# Designing a minibinder for a bacterial DUF4864 protein

The target is a bacterial protein containing a DUF4864 domain. Its site combines strands, helices and loops, with hydrophobic surface and several positive side chains.

Target sequence: MTCTPLPTTTASTGVKCRSAVALFVALGFTAAPVAMPTDAHAAREAHIEAEQKAASVAHHDLVAIQQVIREQMAAFSADDAQAAFKYATPMVQKRFGNADKFFAMVKTGYAPLYRARMVSFHLAKPDRGNEDAIIQSVIIQGPTGLLVNALYRMVRMDGGEWRIAGCVLRQSEEMAL

Starting binder, 69 residues: MTFAEAVSRYANELLAGGQREKIKELGRRFPDVDSRHQDPLVRIAERDSDDEDEAISALFDLMADVGFA

A model of the two together, with the target as the first chain:
């Protein structure tokens, strides 16, 4: 004889609406995670793509840079100071004033470049991520057989041609044996 | 020998680091060189970092300031 479905319901309480707990339906809250990975992934891909572009040198730029270096060295071997001088940047040209002074400096300070026997192009990298300023590493065998590592700073001009902004010679760390 | 020529000659020591005596000798050969340029060379040579790319960039920047070759 238990006729009272008493708890009737005050449902109200029975439900205890623990409304706070009902807010626990913050499950929609979890839907966000799915979006988060997508957002983070997209943001990462954008950053990675920008960094990869800044960190690499386009193939056509490598070809152009290496041709400039070869042509200048050919001009040195031909004793053509004017031809060699034209591959330097305007700033370098202004500092020397004329091709004969430039070529004289090359023969005394950069002797391995004068009538070099072999040239081998190695790593090229953007200088601090600048696509218009490339450090090209080159192994050069001078006329005496001495091996050096030449570091060329190459700069792209407004017309798109590459010029030599600087060269530093150092002893080859790995003998090109 | 010009300052840039001397820097190029000692580039191996500059980029390797720990070559303080070579850098001092470089400065003595160019008494008219502004000492502000000598201090940057010493910092390049004395660095503990093996970040050669940073040293190469700094050396080229310094050579551009002083005079290329």
């Amino acid at each position: 004889m238990t006729c009272t479905p008493l708890p009737t319901t005050t449902a109200s309480t029975g439900v205890k609406c623990r409304s706070a707990v009902a807010l626990f339906v913050a499950l929609g809250f979890t839907a966000a995670p799915v979006a988060m990975p997508t957002d983070a992934h997209a943001a990462r891909e954008a950053h990675i793509e920008a960094e990869q572009k800044a960190a690499s040198v386009a193939h056509h730029d490598l070809v152009a840079i290496q041709q400039v270096i070869r042509e200048q060295m050919a001009a040195f071997s031909a004793d053509d100071a004017q031809a060699a001088f034209k591959y330097a940047t305007p700033m370098v040209q202004k500092r020397f004033g004329n091709a004969d002074k430039f070529f004289a400096m090359v023969k005394t300070g950069y002797a391995p470049l004068y009538r070099a026997r072999m040239v081998s192009f190695h790593l090229a990298k953007p200088d601090r991520g600048n696509e218009d300023a490339i450090i090209q590493s080159v192994i050069i065998q001078g006329p005496t057989g001495l091996l050096v590592n030449a570091l060329y700073r190459m700069v792209r001009m407004d017309g798109g041609e590459w010029r030599i902004a600087g060269c530093v010679l150092r002893q080859s760390e790995e003998m090109a044996l | 020998m010009t300052f840039a020529e001397a820097v190029s000659r000692y580039a191996n020591e500059l980029l390797a680091g720990g070559q303080r005596e070579k850098i001092k000798e470089l400065g003595r050969r160019f008494p008219d060189v502004d000492s502000r340029h000598q201090d940057p060379l010493v910092r390049i040579a004395e660095r503990d970092s093996d970040d050669e790319d940073e040293a190469i960039s700094a050396l080229f920047d310094l050579m551009a300031d002083v005079g290329f070759a």

The binder's helix 4 lies against target strand residues I135, L151 and G166 to V168, and its acidic side chains pair with target K125, R128 and R170. Every structure and binding effect described here is computed, not measured.

Each variant is compared with the baseline, the best design so far. Mutated residues always belong to the binder, and the partners they touch belong to the target.

## 1. P40E, E54L and A69L

What happens when three residues without steady contacts change, including the C-terminal alanine?

The calculation favors this variant, making it the baseline. L69 nestles among target V92, F102, M105, Y110, G166 and C167, and forms a backbone hydrogen bond with C167. L54 grazes R128, while E40 makes no lasting contact. Filling the hydrophobic pocket is the likeliest benefit.

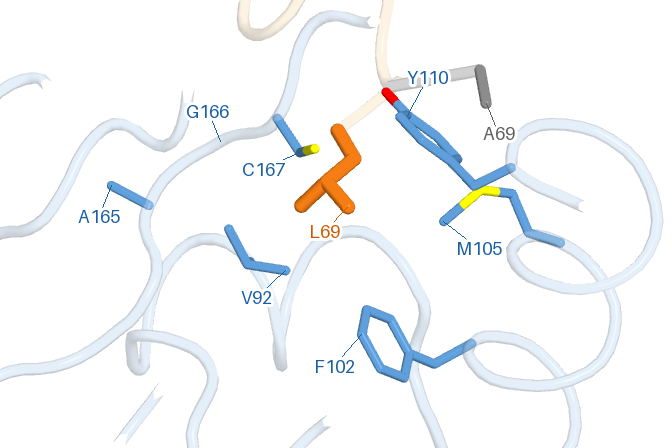
A69L beside target V92, F102, M105 and Y110, with the old side chain gray, the new one orange and target residues blue. Only one of the repeated predictions is pictured each time, with dashes for its possible hydrogen bonds; the text follows the consensus of the predictions, so the two can differ.

## 2. L15F and E52M

L15 rests against target R170, and E52 forms a salt bridge with it. How do phenylalanine and methionine compare?

The variant scores far below the baseline. F15 still touches R170, but M52 only brushes it, and binder L69 loses part of its pocket. The missing charge pair may contribute.

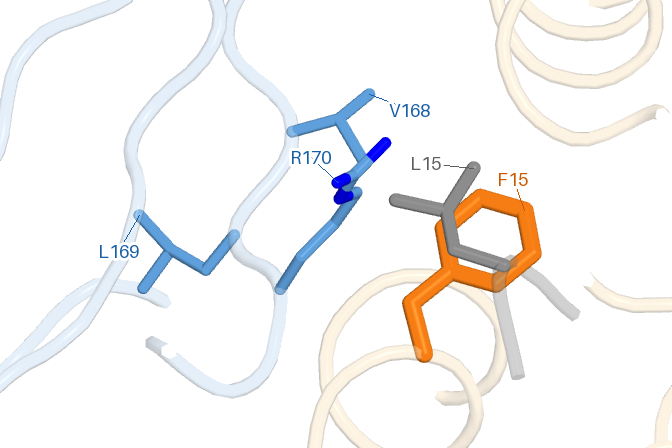
L15F near target V168, L169 and R170.

## 3. E5Q and S8H

In helix 1, E5 skims target T108 and G109, and S8 skims V168 and L169. What do glutamine and histidine do here?

They come out ahead in the prediction and are kept. Q5 hydrogen-bonds to the T108 backbone. H8 bonds to the G109 backbone and lies against Y110, V168 and L169. Together they probably anchor helix 1.

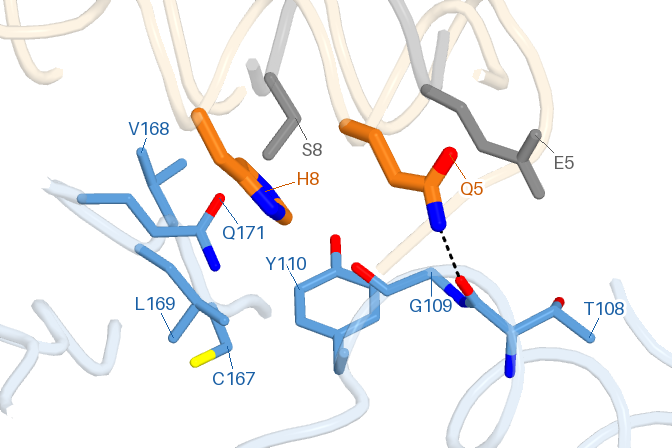
S8H and E5Q with target T108, G109, Y110, V168 and L169.

## 4. N12D, E46D, D48A and V66L

Of these four, only N12 has a steady partner, hydrogen-bonding to target R170. What follows from changing them together?

The set is expected to help and joins the baseline. D12 forms a salt bridge with R170, while the others remain out of contact. Charge pairing is a plausible explanation, though it is not isolated.

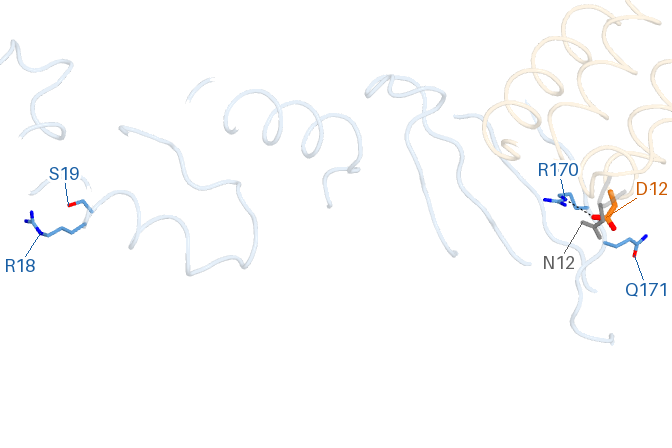
N12D beside target R170 and Q171.

## 5. H37Y and D50R

Neither of these helix 3 residues steadily touches the target. Does replacing them matter?

The variant scores above the baseline and replaces it. Neither new residue engages the target, but binder D51 gains a salt bridge with R128, and binder D53 settles against K125 and R128. The effect seems indirect.

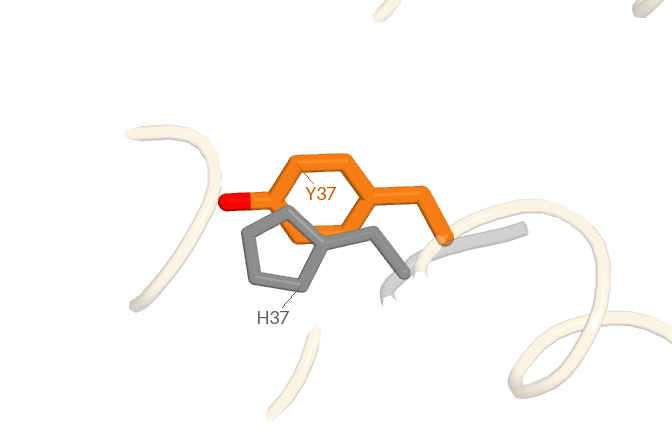
H37Y, with no target residue near enough to draw.

## 6. H8S, L15F, A55I and S57A

H8 touches target Y110, V168 and L169, now bonding to the L169 backbone. L15 meets R170, A55 has no partner, and S57 hydrogen-bonds to D127, G129 and R153. What if all four change?

The calculation strongly disfavors this and cannot place the binder reliably. Removing hydrogen-bonding groups from two helices may be responsible.

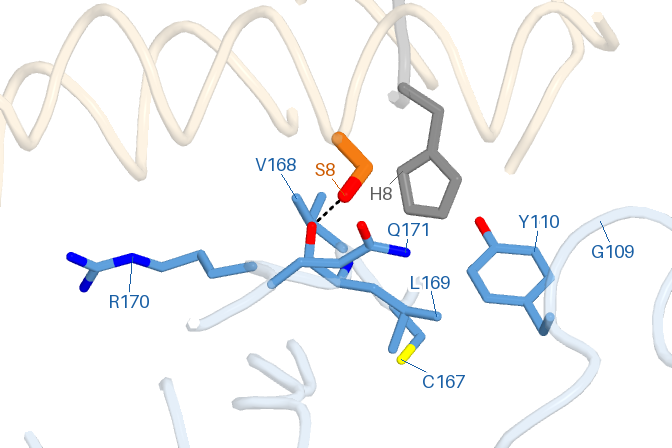
H8S with target Y110, V168 and L169.

## 7. L59V and F60G

L59 touches target V168, while F60 covers I135, L151, R153 and G166 to V168. What do smaller residues do?

They come out far behind in the prediction, with no trustworthy pose. Glycine has no side chain and tends to destabilize helices, so both packing and fold may suffer.

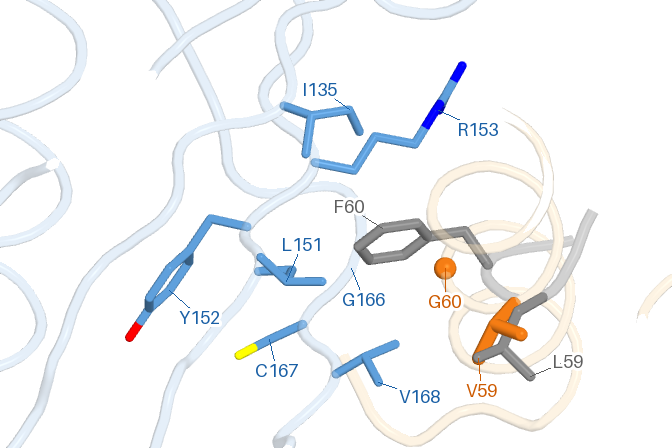
F60G and L59V near target I135, L151, R153 and V168.

## 8. D51E and F60L

D51 pairs with target R128, and F60 spans the strands. How do a longer acid and a leucine fare?

The variant scores about level, so the baseline stays. L60 keeps the phenylalanine's partners except L151. E51 loses R128, but binder D61 picks it up. An aromatic ring appears dispensable at position 60.

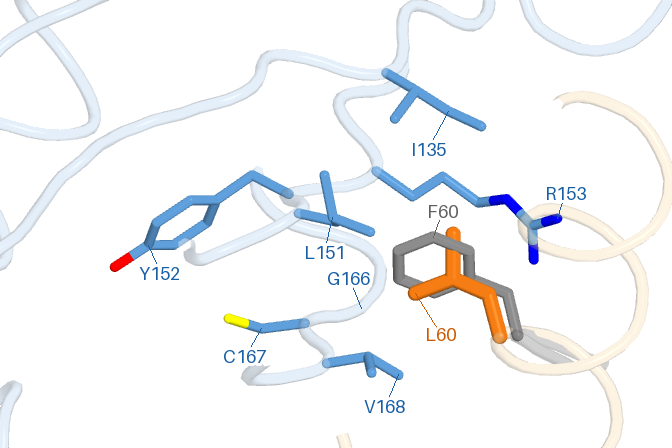
F60L against target I135, R153 and G166 to V168.

## 9. L15E, D53S and L54K

L15 touches target R170, D53 pairs with K125, and both D53 and L54 touch R128. What does rearranging the charges bring?

It is expected to hurt greatly. E15 makes no steady contact, S53 and K54 merely graze R128, and binder D51 loses its salt bridge. Removing an acid and adding a lysine probably suits this positive patch poorly.

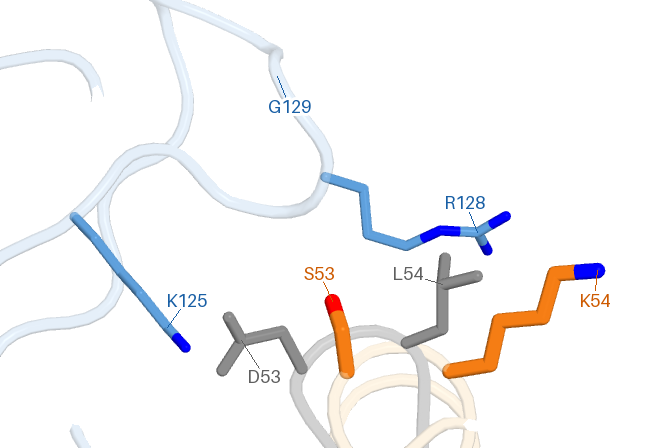
D53S and L54K beside target K125, R128 and G129.

## 10. F60Y and A64F

F60 sits on the strands, and A64 lightly touches target R95. What happens when both grow?

The variant scores far below the baseline, and its placement is uncertain. A buried hydroxyl or crowding at position 64 could each explain this.

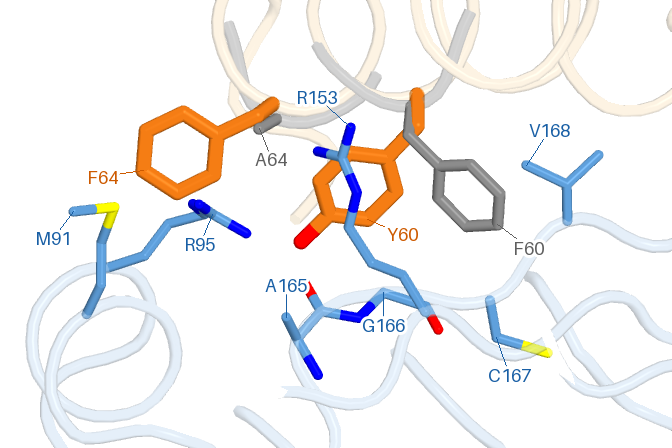
F60Y and A64F, laid onto the baseline pose, near target R95, R153 and V168.

## 11. L15I and L69E

L15 leans on target R170, and L69 occupies the pocket by F102. How do isoleucine and glutamate compare?

The calculation disfavors them. I15 retains R170, but E69 has no steady partner, the pose shifts, and binder H8 loses V168 and L169. The hydrophobic pocket probably cannot accommodate a charge.

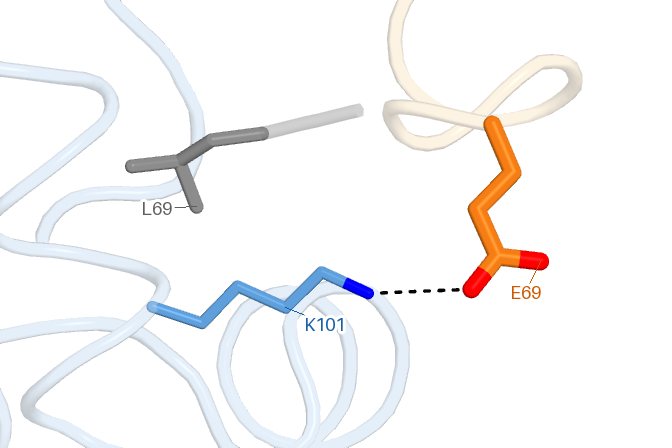
L69E with target K101.

## 12. H8L and A64W

H8 bonds to the target's L169 backbone, while A64 just reaches R95. What do two hydrophobic replacements bring?

They come out far behind in the prediction. W64 gains contacts with M91, V92 and R95, but L8 touches only G109 and Y110, and binder D51 loses R128. The new packing apparently cannot offset these losses.

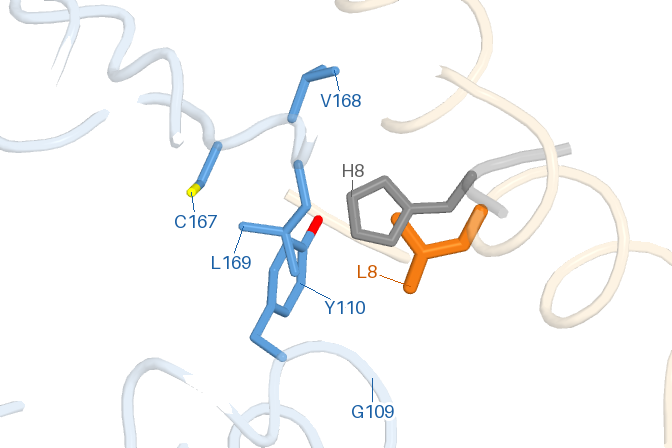
H8L near target G109, Y110 and L169.

## 13. H8Y and L15K

H8 lies against target Y110, V168 and L169, and L15 against R170. How do tyrosine and lysine fare?

The pair is expected to hurt badly. Y8 keeps Y110 and L169 but lacks the backbone hydrogen bond. K15 brings a positive charge close to R170, probably causing repulsion.

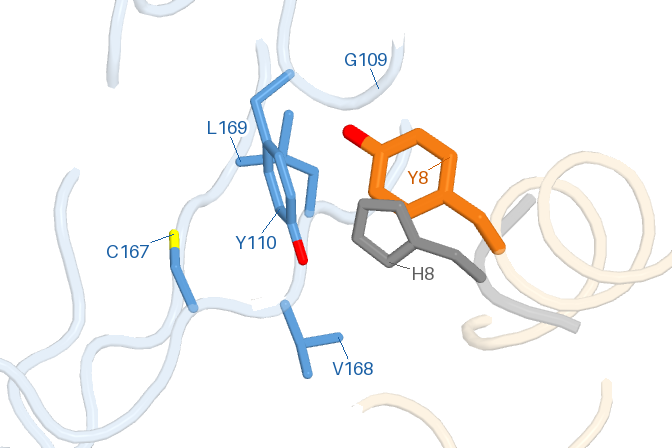
H8Y with target Y110, V168 and L169.

## 14. H8R and D53W

H8 bonds to target L169, and D53 pairs with K125. What do arginine and tryptophan do instead?

The calculation strongly disfavors them. R8 reaches only G109 and Y110, while W53 lies against L123, K125 and I135. Both the hydrogen bond and the salt bridge disappear, and either loss could matter.

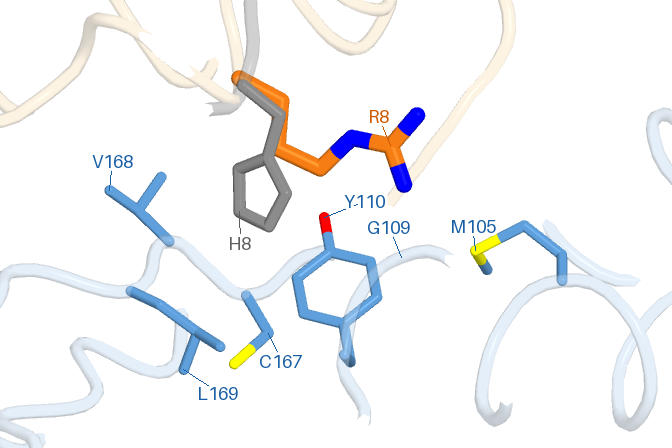
H8R near target M105, G109 and Y110.

## 15. R29Q and V42F

R29 in helix 2 and V42 in helix 3 have no steady target partners. What does changing them do?

The variant comes out ahead in the prediction and becomes the baseline. Neither new residue engages the target, so the contacts do not explain the gain.

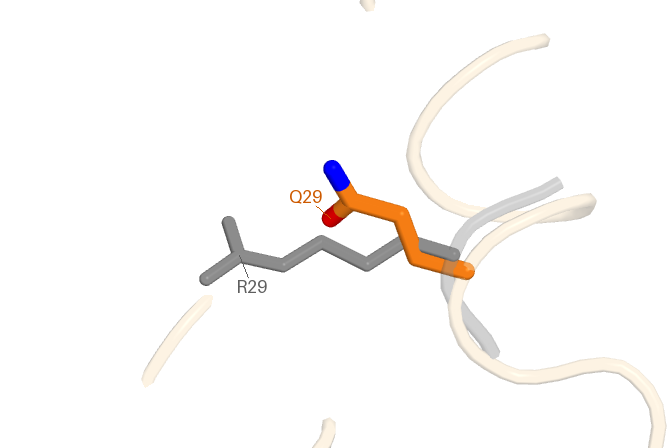
R29Q, with no target residue within drawing range.

## 16. H8F and S57N

H8 bonds to the backbone of target L169, and S57 to D127, R153 and the G129 backbone. How do phenylalanine and asparagine compare?

They score far below the baseline. F8 touches Y110 and V168, and N57 retains D127 and R153, but both backbone bonds vanish. The original residues may fit these spots more precisely.

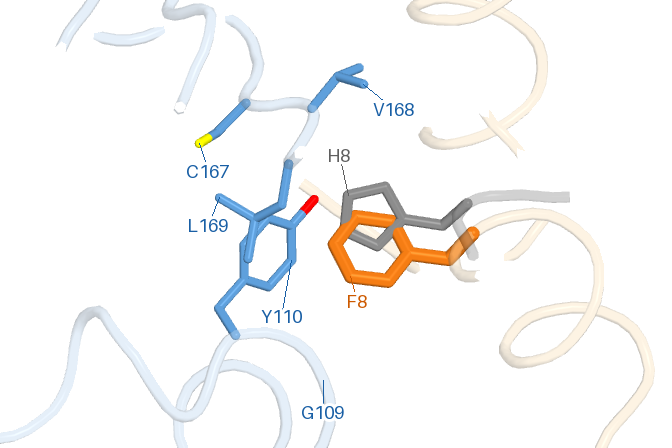
H8F beside target Y110, V168 and L169.

## 17. L15E and F60Q

L15 contacts target R170, and F60 covers the strands. What happens when both become polar?

The calculation heavily disfavors the pair and finds no dependable pose. Glutamine is probably a poor match for the largely hydrophobic strand surface, though E15 may share responsibility.

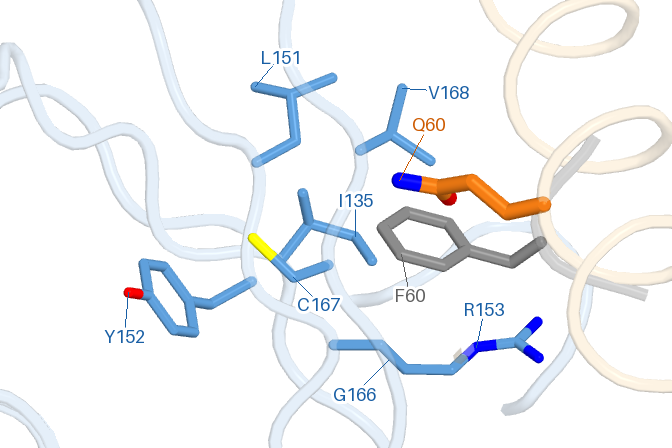
F60Q, laid onto the baseline pose, near target I135, L151 and V168.

## What this target wants from a binder

The best design is variant 15, which also carries the mutations of variants 1, 3, 4 and 5. It scores far above the start, with a confidently predicted interface.

Final binder: MTFAQAVHRYADELLAGGQREKIKELGRQFPDVDSRYQDELFRIADRASRDEDLAISALFDLMADLGFL

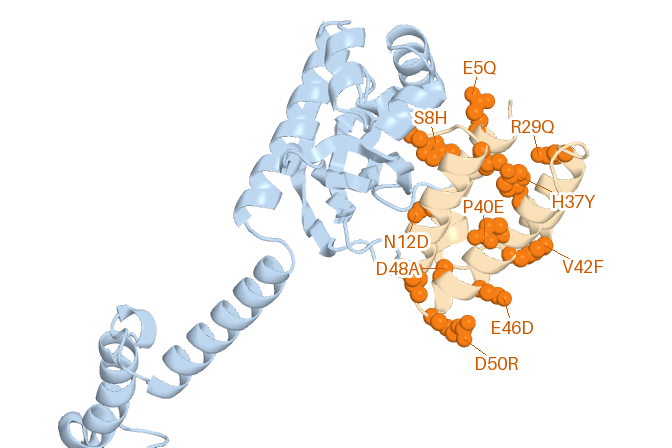
The final complex, with the target pale blue, the binder pale orange and side chains changed from the start as orange spheres.

The predictions favor hydrophobic side chains at two binder anchors: phenylalanine or leucine at 60 over the strands, and leucine at 69 in the pocket by target F102. Binder I56, L59 and F68 extend this packing.

They also favor acids facing the target's positive residues: binder D12 and E52 at R170, D51 at R128, D53 at K125 and D61 at R153. Binder H8 and S57 supply hydrogen bonds to the target backbone, and L15 rests on R170. Every variant replacing H8, L15 or S57 scores lower, though each carries other mutations too.

On the same combined evidence, the predictions argue against glycine or polar side chains at 60, an acid at 69, bulky aromatics at 64, lysine beside the target's arginines, and giving up the acids at 52 and 53.